# Side-chain replacements in a nanobody against a Facklamia DUF1858 protein

The target is a DUF1858 domain-containing protein from Facklamia.

Target sequence: MNNQVNISQPVSQAVEGRPDLLNLLVEIGFTPLANPKMLATVGRLTSIKKGAKLINVPIDSIIQKLQWNGYEVIDTEEE

Starting nanobody, numbered sequentially along the chain: QVQLQESGGGLVQPGGSLTLSCAASGYIDDNALLGWFRQAPGKENEGVAAIIRSDTSPTYADSVKGRFTISRDNAKDTVYLRMNSLKPEDTAIYYCASIEYNRAADDFEIYWGQGTQVTVSS

Computed backbone of the complex, before any changes:
């Protein structure tokens, strides 16, 4: 039931056990994370929110695409 | 191209502290991820701590959270890793890295320093 994505959590943790979410993030613009080595290194050190800055994609665009695919977006840094 | 030079490694006793420095020269993108990786003998490279150059909120590996602090001196283009409560499992070569997104290649580009040895041993 709960399809939450925390955009401030490390990407590797956010996508653990969720290959469809990883594939969506790669389609959105996180293409390098399709490489497991990059996911295990860069993905442990950045979040979706910070990664958006890294790839220069507006975070709002990423949030919208996540929501269109049925995810509930949360941000623990805003709480 | 960016050049990275680490310093501050050495031998320290368990429970001790050490501060690593990484001086960057050349151009660094404002959105670059600057950070520290480490490689222990026989292990894969592990991310330790990182900060986006234009951001103040760092990210840490779970294994070092609460013990290590990454910080940045914008005036010097220098990144620091303050390591407290060091354990033998922290023994590794520590590499400073700059990670940029290369739009032409649609891939991350990682620039590595030469590495600095940290040994935690009684």
């Amino acid at each position: 039931m709960n399809n939450q994505v925390n955009i401030s959590q490390p990407v590797s943790q956010a996508v653990e056990g969720r290959p469809d979410l990883l594939n969506l993030l790669v389609e959105i613009g996180f293409t390098p994370l399709a490489n497991p080595k990059m996911l295990a290194t860069v993905g442990r050190l950045t979040s979706i929110k910070k990664g958006a800055k890294l790839i220069n994609v507006p975070i709002d665009s990423i949030i919208q695409k996540l929501q269109w695919n049925g995810y509930e977006v949360i941000d623990t840094e805003e709480e | 191209q960016v050049q990275l030079q680490e310093s501050g490694g050495g031998l320290v006793q368990p429970g001790g502290s050490l501060t690593l420095s990484c001086a960057a020269s050349g151009y660094i993108d404002d959105n670059a991820l600057l950070g520290w990786f480490r490689q222990a003998p026989g292990k894969e490279n592990e991310g330790v701590a990182a900060i986006i150059r234009s951001d103040t909120s760092p990210t840490y590996a779970d294994s070092v959270k609460g013990r290590f602090t990454i910080s940045r001196d914008n005036a010097k283009d220098t990144v620091y890793l303050r390591m407290n409560s060091l354990k033998p499992e922290d023994t590794a070569i520590y590499y400073c890295a700059s990670i940029e997104y290369n739009r032409a290649a649609d891939d991350f580009e990682i620039y590595w320093g030469q590495g600095t040895q940290v040994t935690v041993s009684s």

All structures and binding changes described here are computed predictions, not experimental observations.

## CDR contacts with the target's lysines and nonpolar patch

The starting nanobody serves as the reference until a variant improves on it. We begin with Asp55Gln + Ile99Glu. Asp55 in CDR2 forms salt bridges with target Lys50 and Lys53, while Ile99 in CDR3 rests against target Val42. Where these replacements are made, predicted affinity falls steeply. The model finds no reliable binding arrangement. Removing a complementary charge and putting a carboxylate beside a valine could each be costly, but the pair does not separate them.

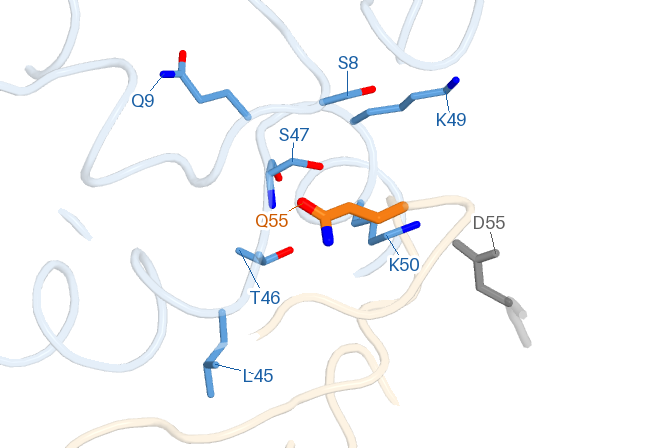
Asp55Gln is overlaid on the reference pose, with the old side chain gray, the new one orange and target residues, including Lys49 and Lys50, blue. In every panel, a dashed line is a polar contact in that particular model; the description keeps to bonds found in a majority of the models.

In Leu33Arg + Phe108Leu, the binder's Leu33 in CDR1 starts out grazing target Val42, Leu45 and Leu54. Phe108 in CDR3 lies on a nonpolar patch of target Pro32, Leu33, Met38, Val42, Leu54 and Ile55. Computed affinity following this pair turns out much lower. No dependable complex emerges, possibly because arginine brings charge to a hydrophobic surface.

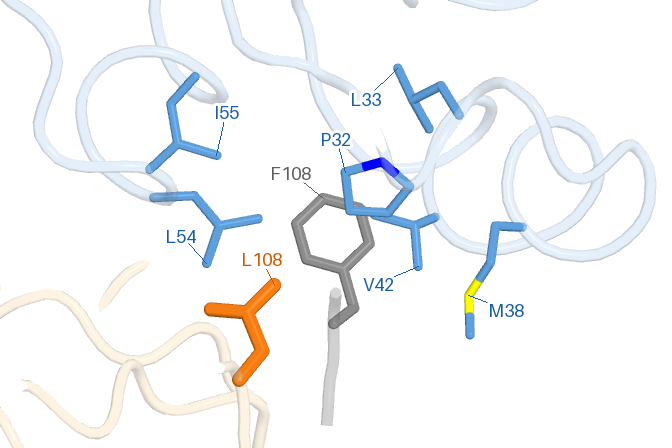
Phe108Leu is overlaid on the reference pose near target Pro32, Met38 and Leu54.

Phe108Trp changes only the binder's ring on that patch. It is predicted to render the binder less potent at binding than the reference. Tryptophan hydrogen-bonds to target Thr31 and the Gly29 backbone, but no longer packs against target Leu33, Met38 or Val42. Binder Ser57 also loses hydrogen bonds to target Lys50 and Glu77. The larger ring seems to shift the interface at a cost its new bonds cannot repay.

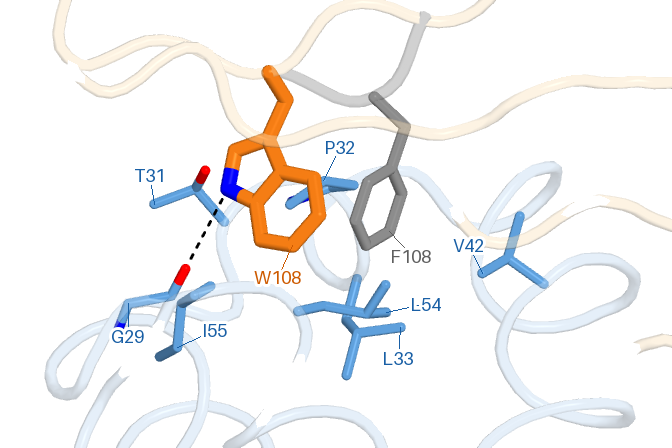
Phe108Trp is shown with target Gly29, Thr31, Pro32 and Leu54.

Thr59Asn + Phe108Ser combines the same CDR3 position with Thr59 in CDR2, which touches target Leu45 and hydrogen-bonds to its backbone. With both replacements, modelled affinity drops sharply. The binder cannot be placed with confidence. Greater polarity beside nonpolar target residues is a plausible cause at either site.

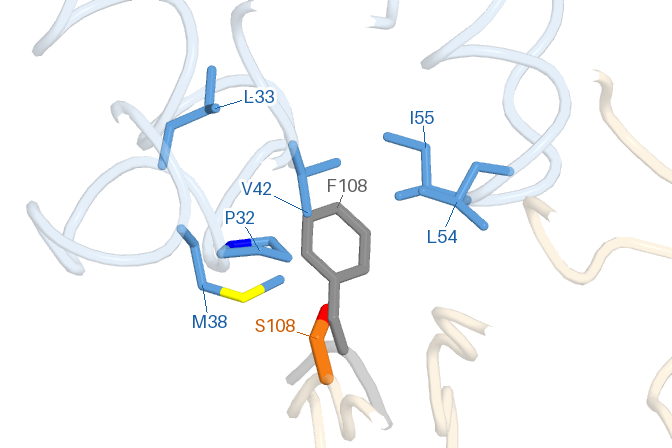
Phe108Ser appears among target Pro32, Met38, Val42 and Ile55.

Ser57Tyr replaces a CDR2 serine that hydrogen-bonds to target Lys50 and Glu77. Predicted affinity turns out essentially unchanged, and the reference stays. Tyrosine keeps the backbone hydrogen bond to Lys50 and now leans against Glu77, suggesting that the serine hydroxyl is replaceable.

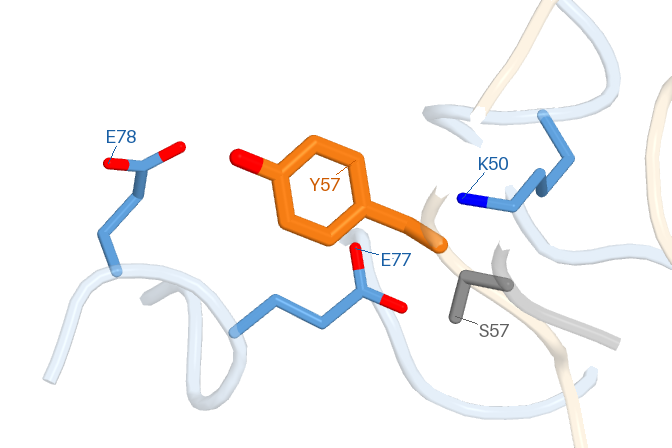
Ser57Tyr is shown beside target Lys50, Glu77 and Glu78.

## CDR3 around target Pro32 and Ile55

Tyr101Ile + Arg103Gln alters CDR3, where Tyr101 lies against target Pro32 and Ile55, and Arg103 brushes target Asn56. The pair is expected to make binding far weaker than in the reference. There is no trustworthy pose to inspect. Tyrosine had the closer contacts, so its loss is the likelier cause.

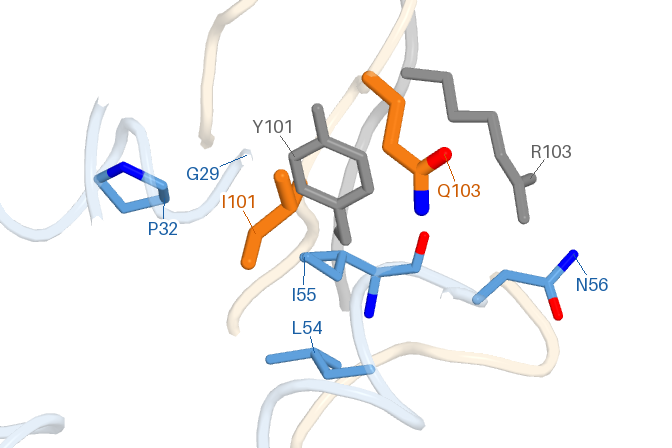
Tyr101Ile + Arg103Gln is shown with target Pro32, Ile55 and Asn56.

Asp107Glu lengthens an acidic CDR3 residue that only skims target Pro32. Where this replacement is made, predicted affinity is roughly preserved, and it is not carried forward. Glutamate remains just as peripheral, which may explain the tolerance. Elsewhere, binder Arg103 gains a hydrogen bond to the target Ile55 backbone, while binder Asp55 loses its salt bridge to target Lys50.

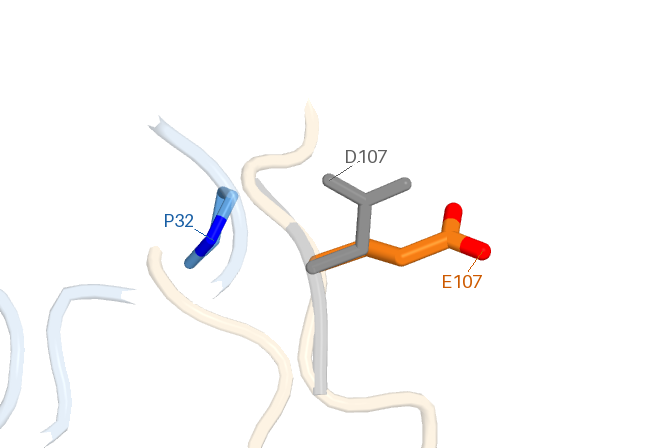
Asp107Glu is drawn next to target Pro32.

Tyr101Arg exchanges the binder's ring on target Pro32 and Ile55 for a flexible, positive side chain. Computed affinity turns out lower. Arginine makes only glancing contact with target Leu54 and Ile55, and binder Asp106 and Phe108 lose some packing. The tyrosine probably both covers the target and steadies nearby CDR3 contacts.

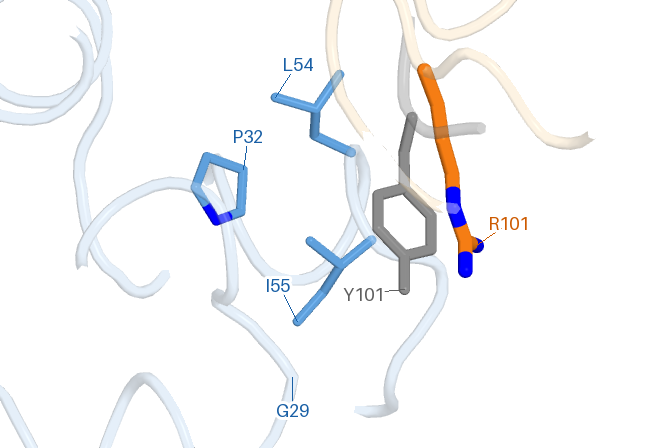
Tyr101Arg is shown with target Pro32, Leu54 and Ile55.

Asp55Phe + Tyr101His changes that same tyrosine along with the binder's partner for target Lys50 and Lys53. The model predicts a far less potent binder and gives no reliable pose. Phenylalanine cannot form salt bridges, and histidine offers a smaller, more polar ring, so both may contribute.

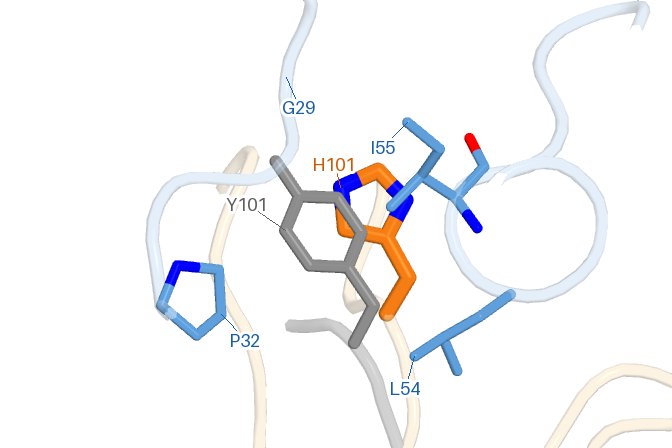
Tyr101His appears near target Gly29, Pro32, Leu54 and Ile55.

Phe108Arg puts a charge where the binder's phenylalanine meets the nonpolar patch. With this replacement alone, predicted affinity plunges. No convincing complex forms in the model, probably because burying arginine strips away its water without supplying an acidic partner.

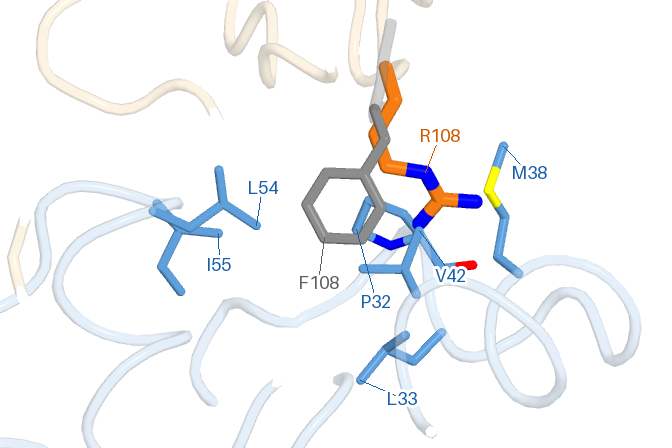
Phe108Arg is overlaid on the reference pose among target Pro32, Met38, Val42 and Leu54.

## The surface around target Lys50 and Leu54

Ile52Leu moves a branch point in a CDR2 side chain that lightly touches target Lys50 and Leu54. Predicted affinity following this replacement turns out higher, and the variant becomes the reference. Leucine packs against target Lys50 and Lys53, and binder Arg103 gains a hydrogen bond to the target Ile55 backbone. Lysine has a long hydrocarbon stem beneath its charge, and leucine's shape apparently fits these stems better.

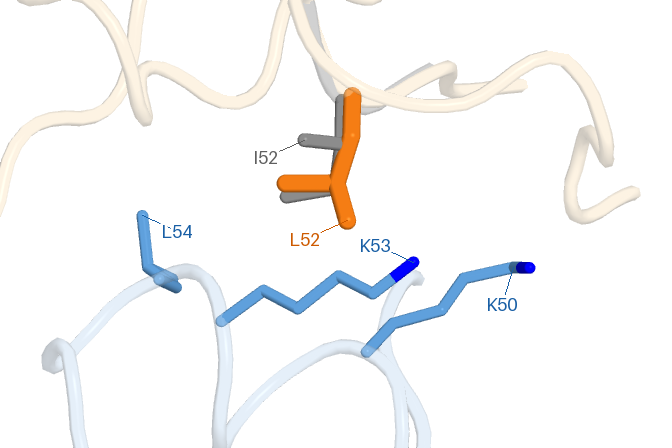
Ile52Leu is shown with target Lys50, Lys53 and Leu54.

Next comes Leu33Ile + Tyr101Asp. Binder Leu33 now grazes target Leu45, Thr46 and Leu54, while Tyr101 covers target Pro32 and Ile55. The pair is predicted to render the binder much less potent than the reference. Yet both new residues pack against target Leu54, and aspartate also meets Ile55. The cost of holding a carboxylate against nonpolar groups may outweigh these contacts, though its effect is not isolated.

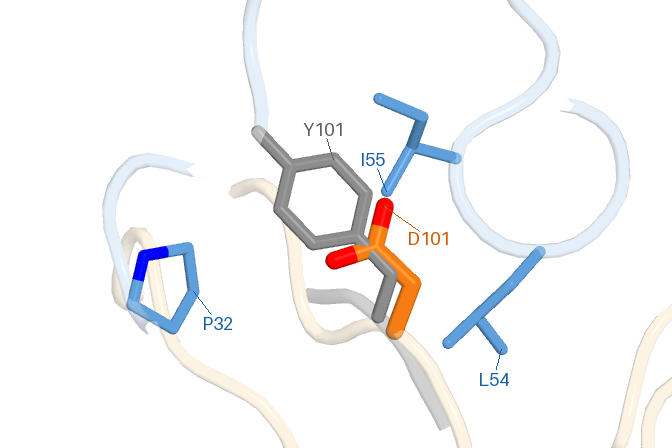
Tyr101Asp is drawn beside target Pro32, Leu54 and Ile55.

Phe108Ala trims the binder's ring across the nonpolar patch to a methyl group. Where this is done, modelled affinity is about preserved, and the reference keeps phenylalanine. Alanine still touches target Pro32 and Met38. Binder Asn31 and Leu52 gain packing against target Leu54, and the binder's Asp106 backbone bonds to target Thr31. These adjustments may compensate: a residue with extensive contacts need not be indispensable, at least with Leu52 present.

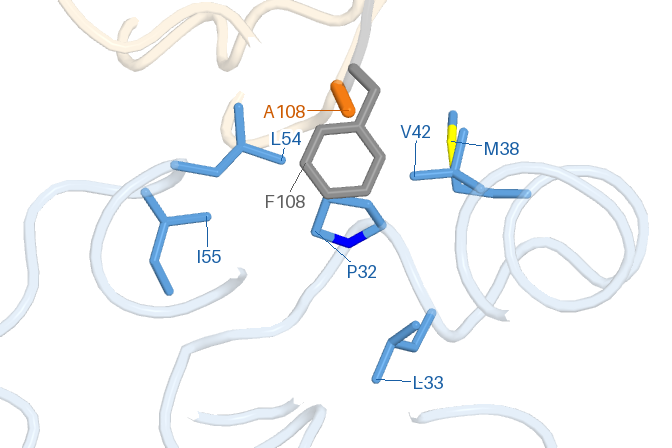
Phe108Ala appears with target Pro32, Met38 and Leu54.

Ala32Leu + Thr59Val enlarges a CDR1 alanine that skims target Leu54 and removes the hydroxyl from the CDR2 threonine bonded to the target Leu45 backbone. Computed affinity turns out lower. Leucine finds no lasting contact, while valine packs against target Pro10, Thr46 and Lys50 instead of Leu45. The lost hydrogen bond may matter, as may the added bulk in CDR1.

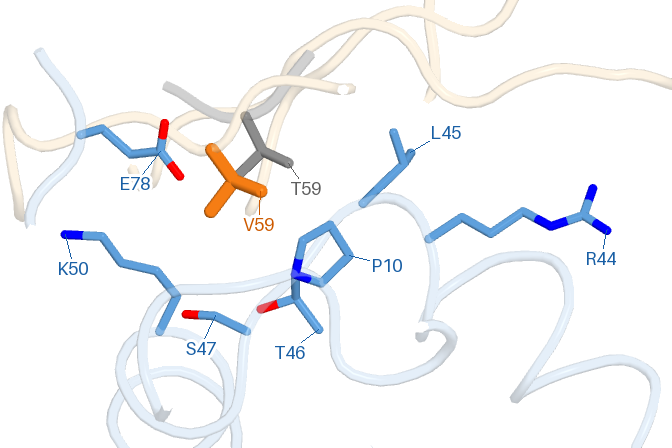
Thr59Val is shown near target Pro10, Leu45, Thr46 and Lys50.

## CDR3 along target Met38, Val42 and Thr31

In Pro58Gly + Ile110Phe, the CDR2 proline only brushes target Lys50, and the CDR3 isoleucine rests on target Met38. The pair is predicted to render the binder more potent, and both replacements join Leu52 in the reference. Phenylalanine spans target Met38 and Val42, while glycine has no persistent contact. Binder Leu33 gains packing against target Leu54, although binder Phe37, Ser57 and Arg103 give up some contacts. Broader nonpolar coverage is a reasonable explanation, but glycine's backbone freedom could also help.

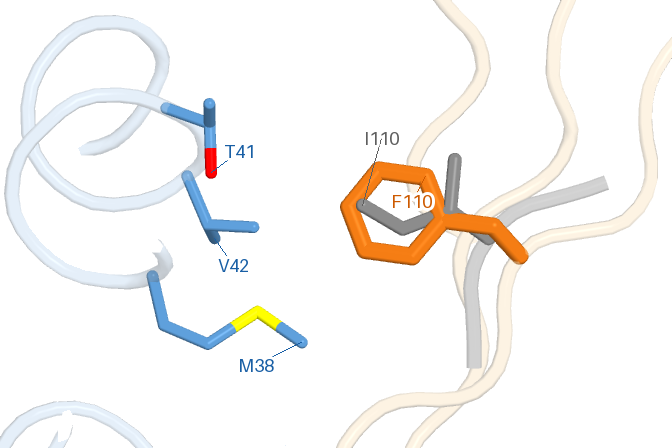
Ile110Phe is shown with target Met38, Thr41 and Val42.

Asp107Leu + Phe108Met replaces the binder's aspartate at the fringe of target Pro32 and Met38, together with the neighboring ring on the nonpolar patch. Here predicted affinity declines. Leucine makes no stable contact, and methionine keeps target Pro32, Met38 and Leu54 but misses Val42 and Ile55. Since alanine was tolerated at 108, reduced coverage is an incomplete explanation. The packing lost by binder Asn31 and Asp106 may contribute.

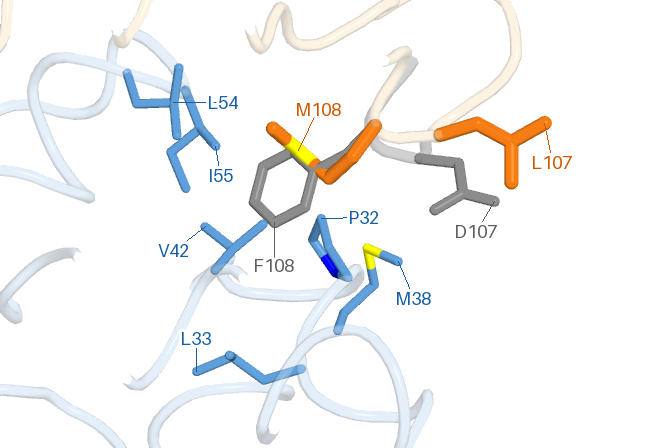
Asp107Leu + Phe108Met appears among target Pro32, Met38, Val42 and Leu54.

Phe110Trp enlarges the binder's ring lying across target Met38 and Val42. Modelled affinity turns out far lower. Tryptophan retains Val42 but loses Met38, and binder Asp106 stops packing against target Thr31. Both isoleucine and phenylalanine reach Met38, so the indole may be too bulky to sit in the same place.

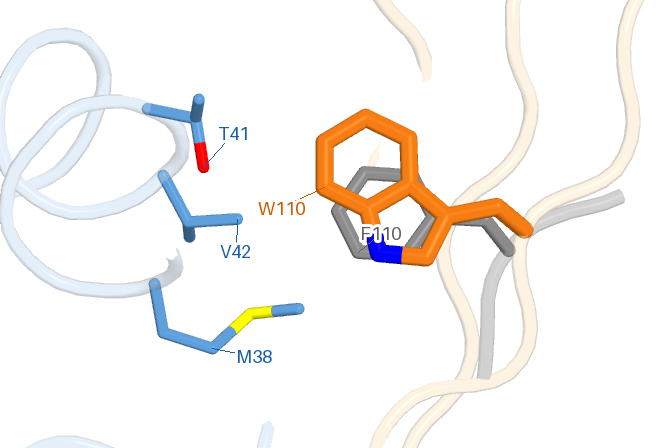
Phe110Trp is drawn beside target Met38, Thr41 and Val42.

Asn31Leu + Phe108Tyr changes a CDR1 residue resting against target Lys53 and adds a hydroxyl to the binder's ring on the nonpolar patch. The pair is expected to weaken binding greatly relative to the reference. No pose is dependable. The hydroxyl may crowd the patch or lack a partner, but an effect of the leucine cannot be excluded.

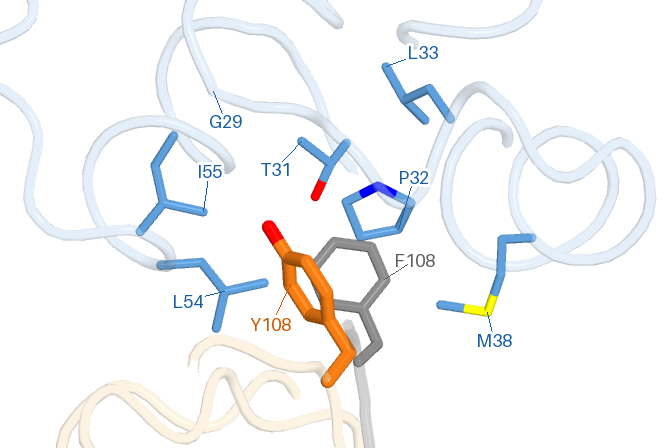
Phe108Tyr is shown with target Gly29, Thr31, Pro32 and Ile55.

Asp106Gly + Asp107Thr removes neighboring CDR3 charges. Asp106 packs against and hydrogen-bonds to target Thr31, while Asp107 grazes target Pro32 and Met38. Where both are replaced, predicted affinity is largely preserved, and the reference stands. The new residues touch the target only lightly, and binder Phe108 loses contact with target Ile55. The contacts do not explain why these losses cost so little.

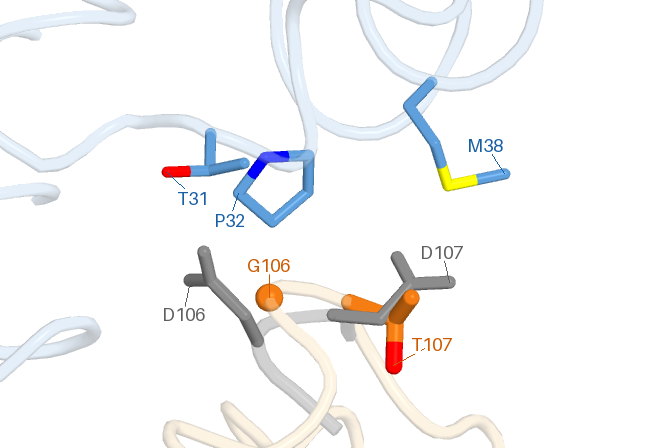
Asp106Gly + Asp107Thr appears near target Thr31, Pro32 and Met38.

## The whole interface

The best design carries Ile52Leu + Pro58Gly + Ile110Phe. It is predicted to bind far better than the starting nanobody, and its interface is modelled with confidence.

Final sequence: QVQLQESGGGLVQPGGSLTLSCAASGYIDDNALLGWFRQAPGKENEGVAAILRSDTSGTYADSVKGRFTISRDNAKDTVYLRMNSLKPEDTAIYYCASIEYNRAADDFEFYWGQGTQVTVSS

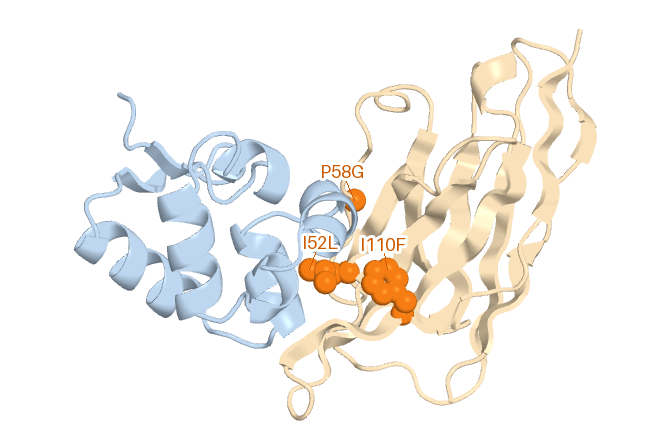
The final complex is shown with the target pale blue, the binder pale orange and side chains that differ from the start as orange spheres.

The predictions favor a binder that covers this target's nonpolar surface with side chains of suitable size. In CDR3, that means phenylalanine at 110 across target Met38 and Val42, a gain seen together with Gly58, and tyrosine at 101 against target Pro32 and Ile55. Position 108 suits a nonpolar residue, either phenylalanine or, with Leu52 present, alanine. Binder Ile99 covers target Val42, and binder Phe37, Ala50 and Thr59 surround target Leu45, although none of these is tested alone.

At target Lys50 and Lys53, the favored design pairs leucine at 52 for packing with aspartate at 55 for charge, though the aspartate is only ever replaced alongside another residue. Binder positions 57, 106 and 107 tolerate the replacements tried. The predictions argue against charged residues at 101 and 108, and against tryptophan at 108 or 110: on this surface, fit appears to count for more than bulk.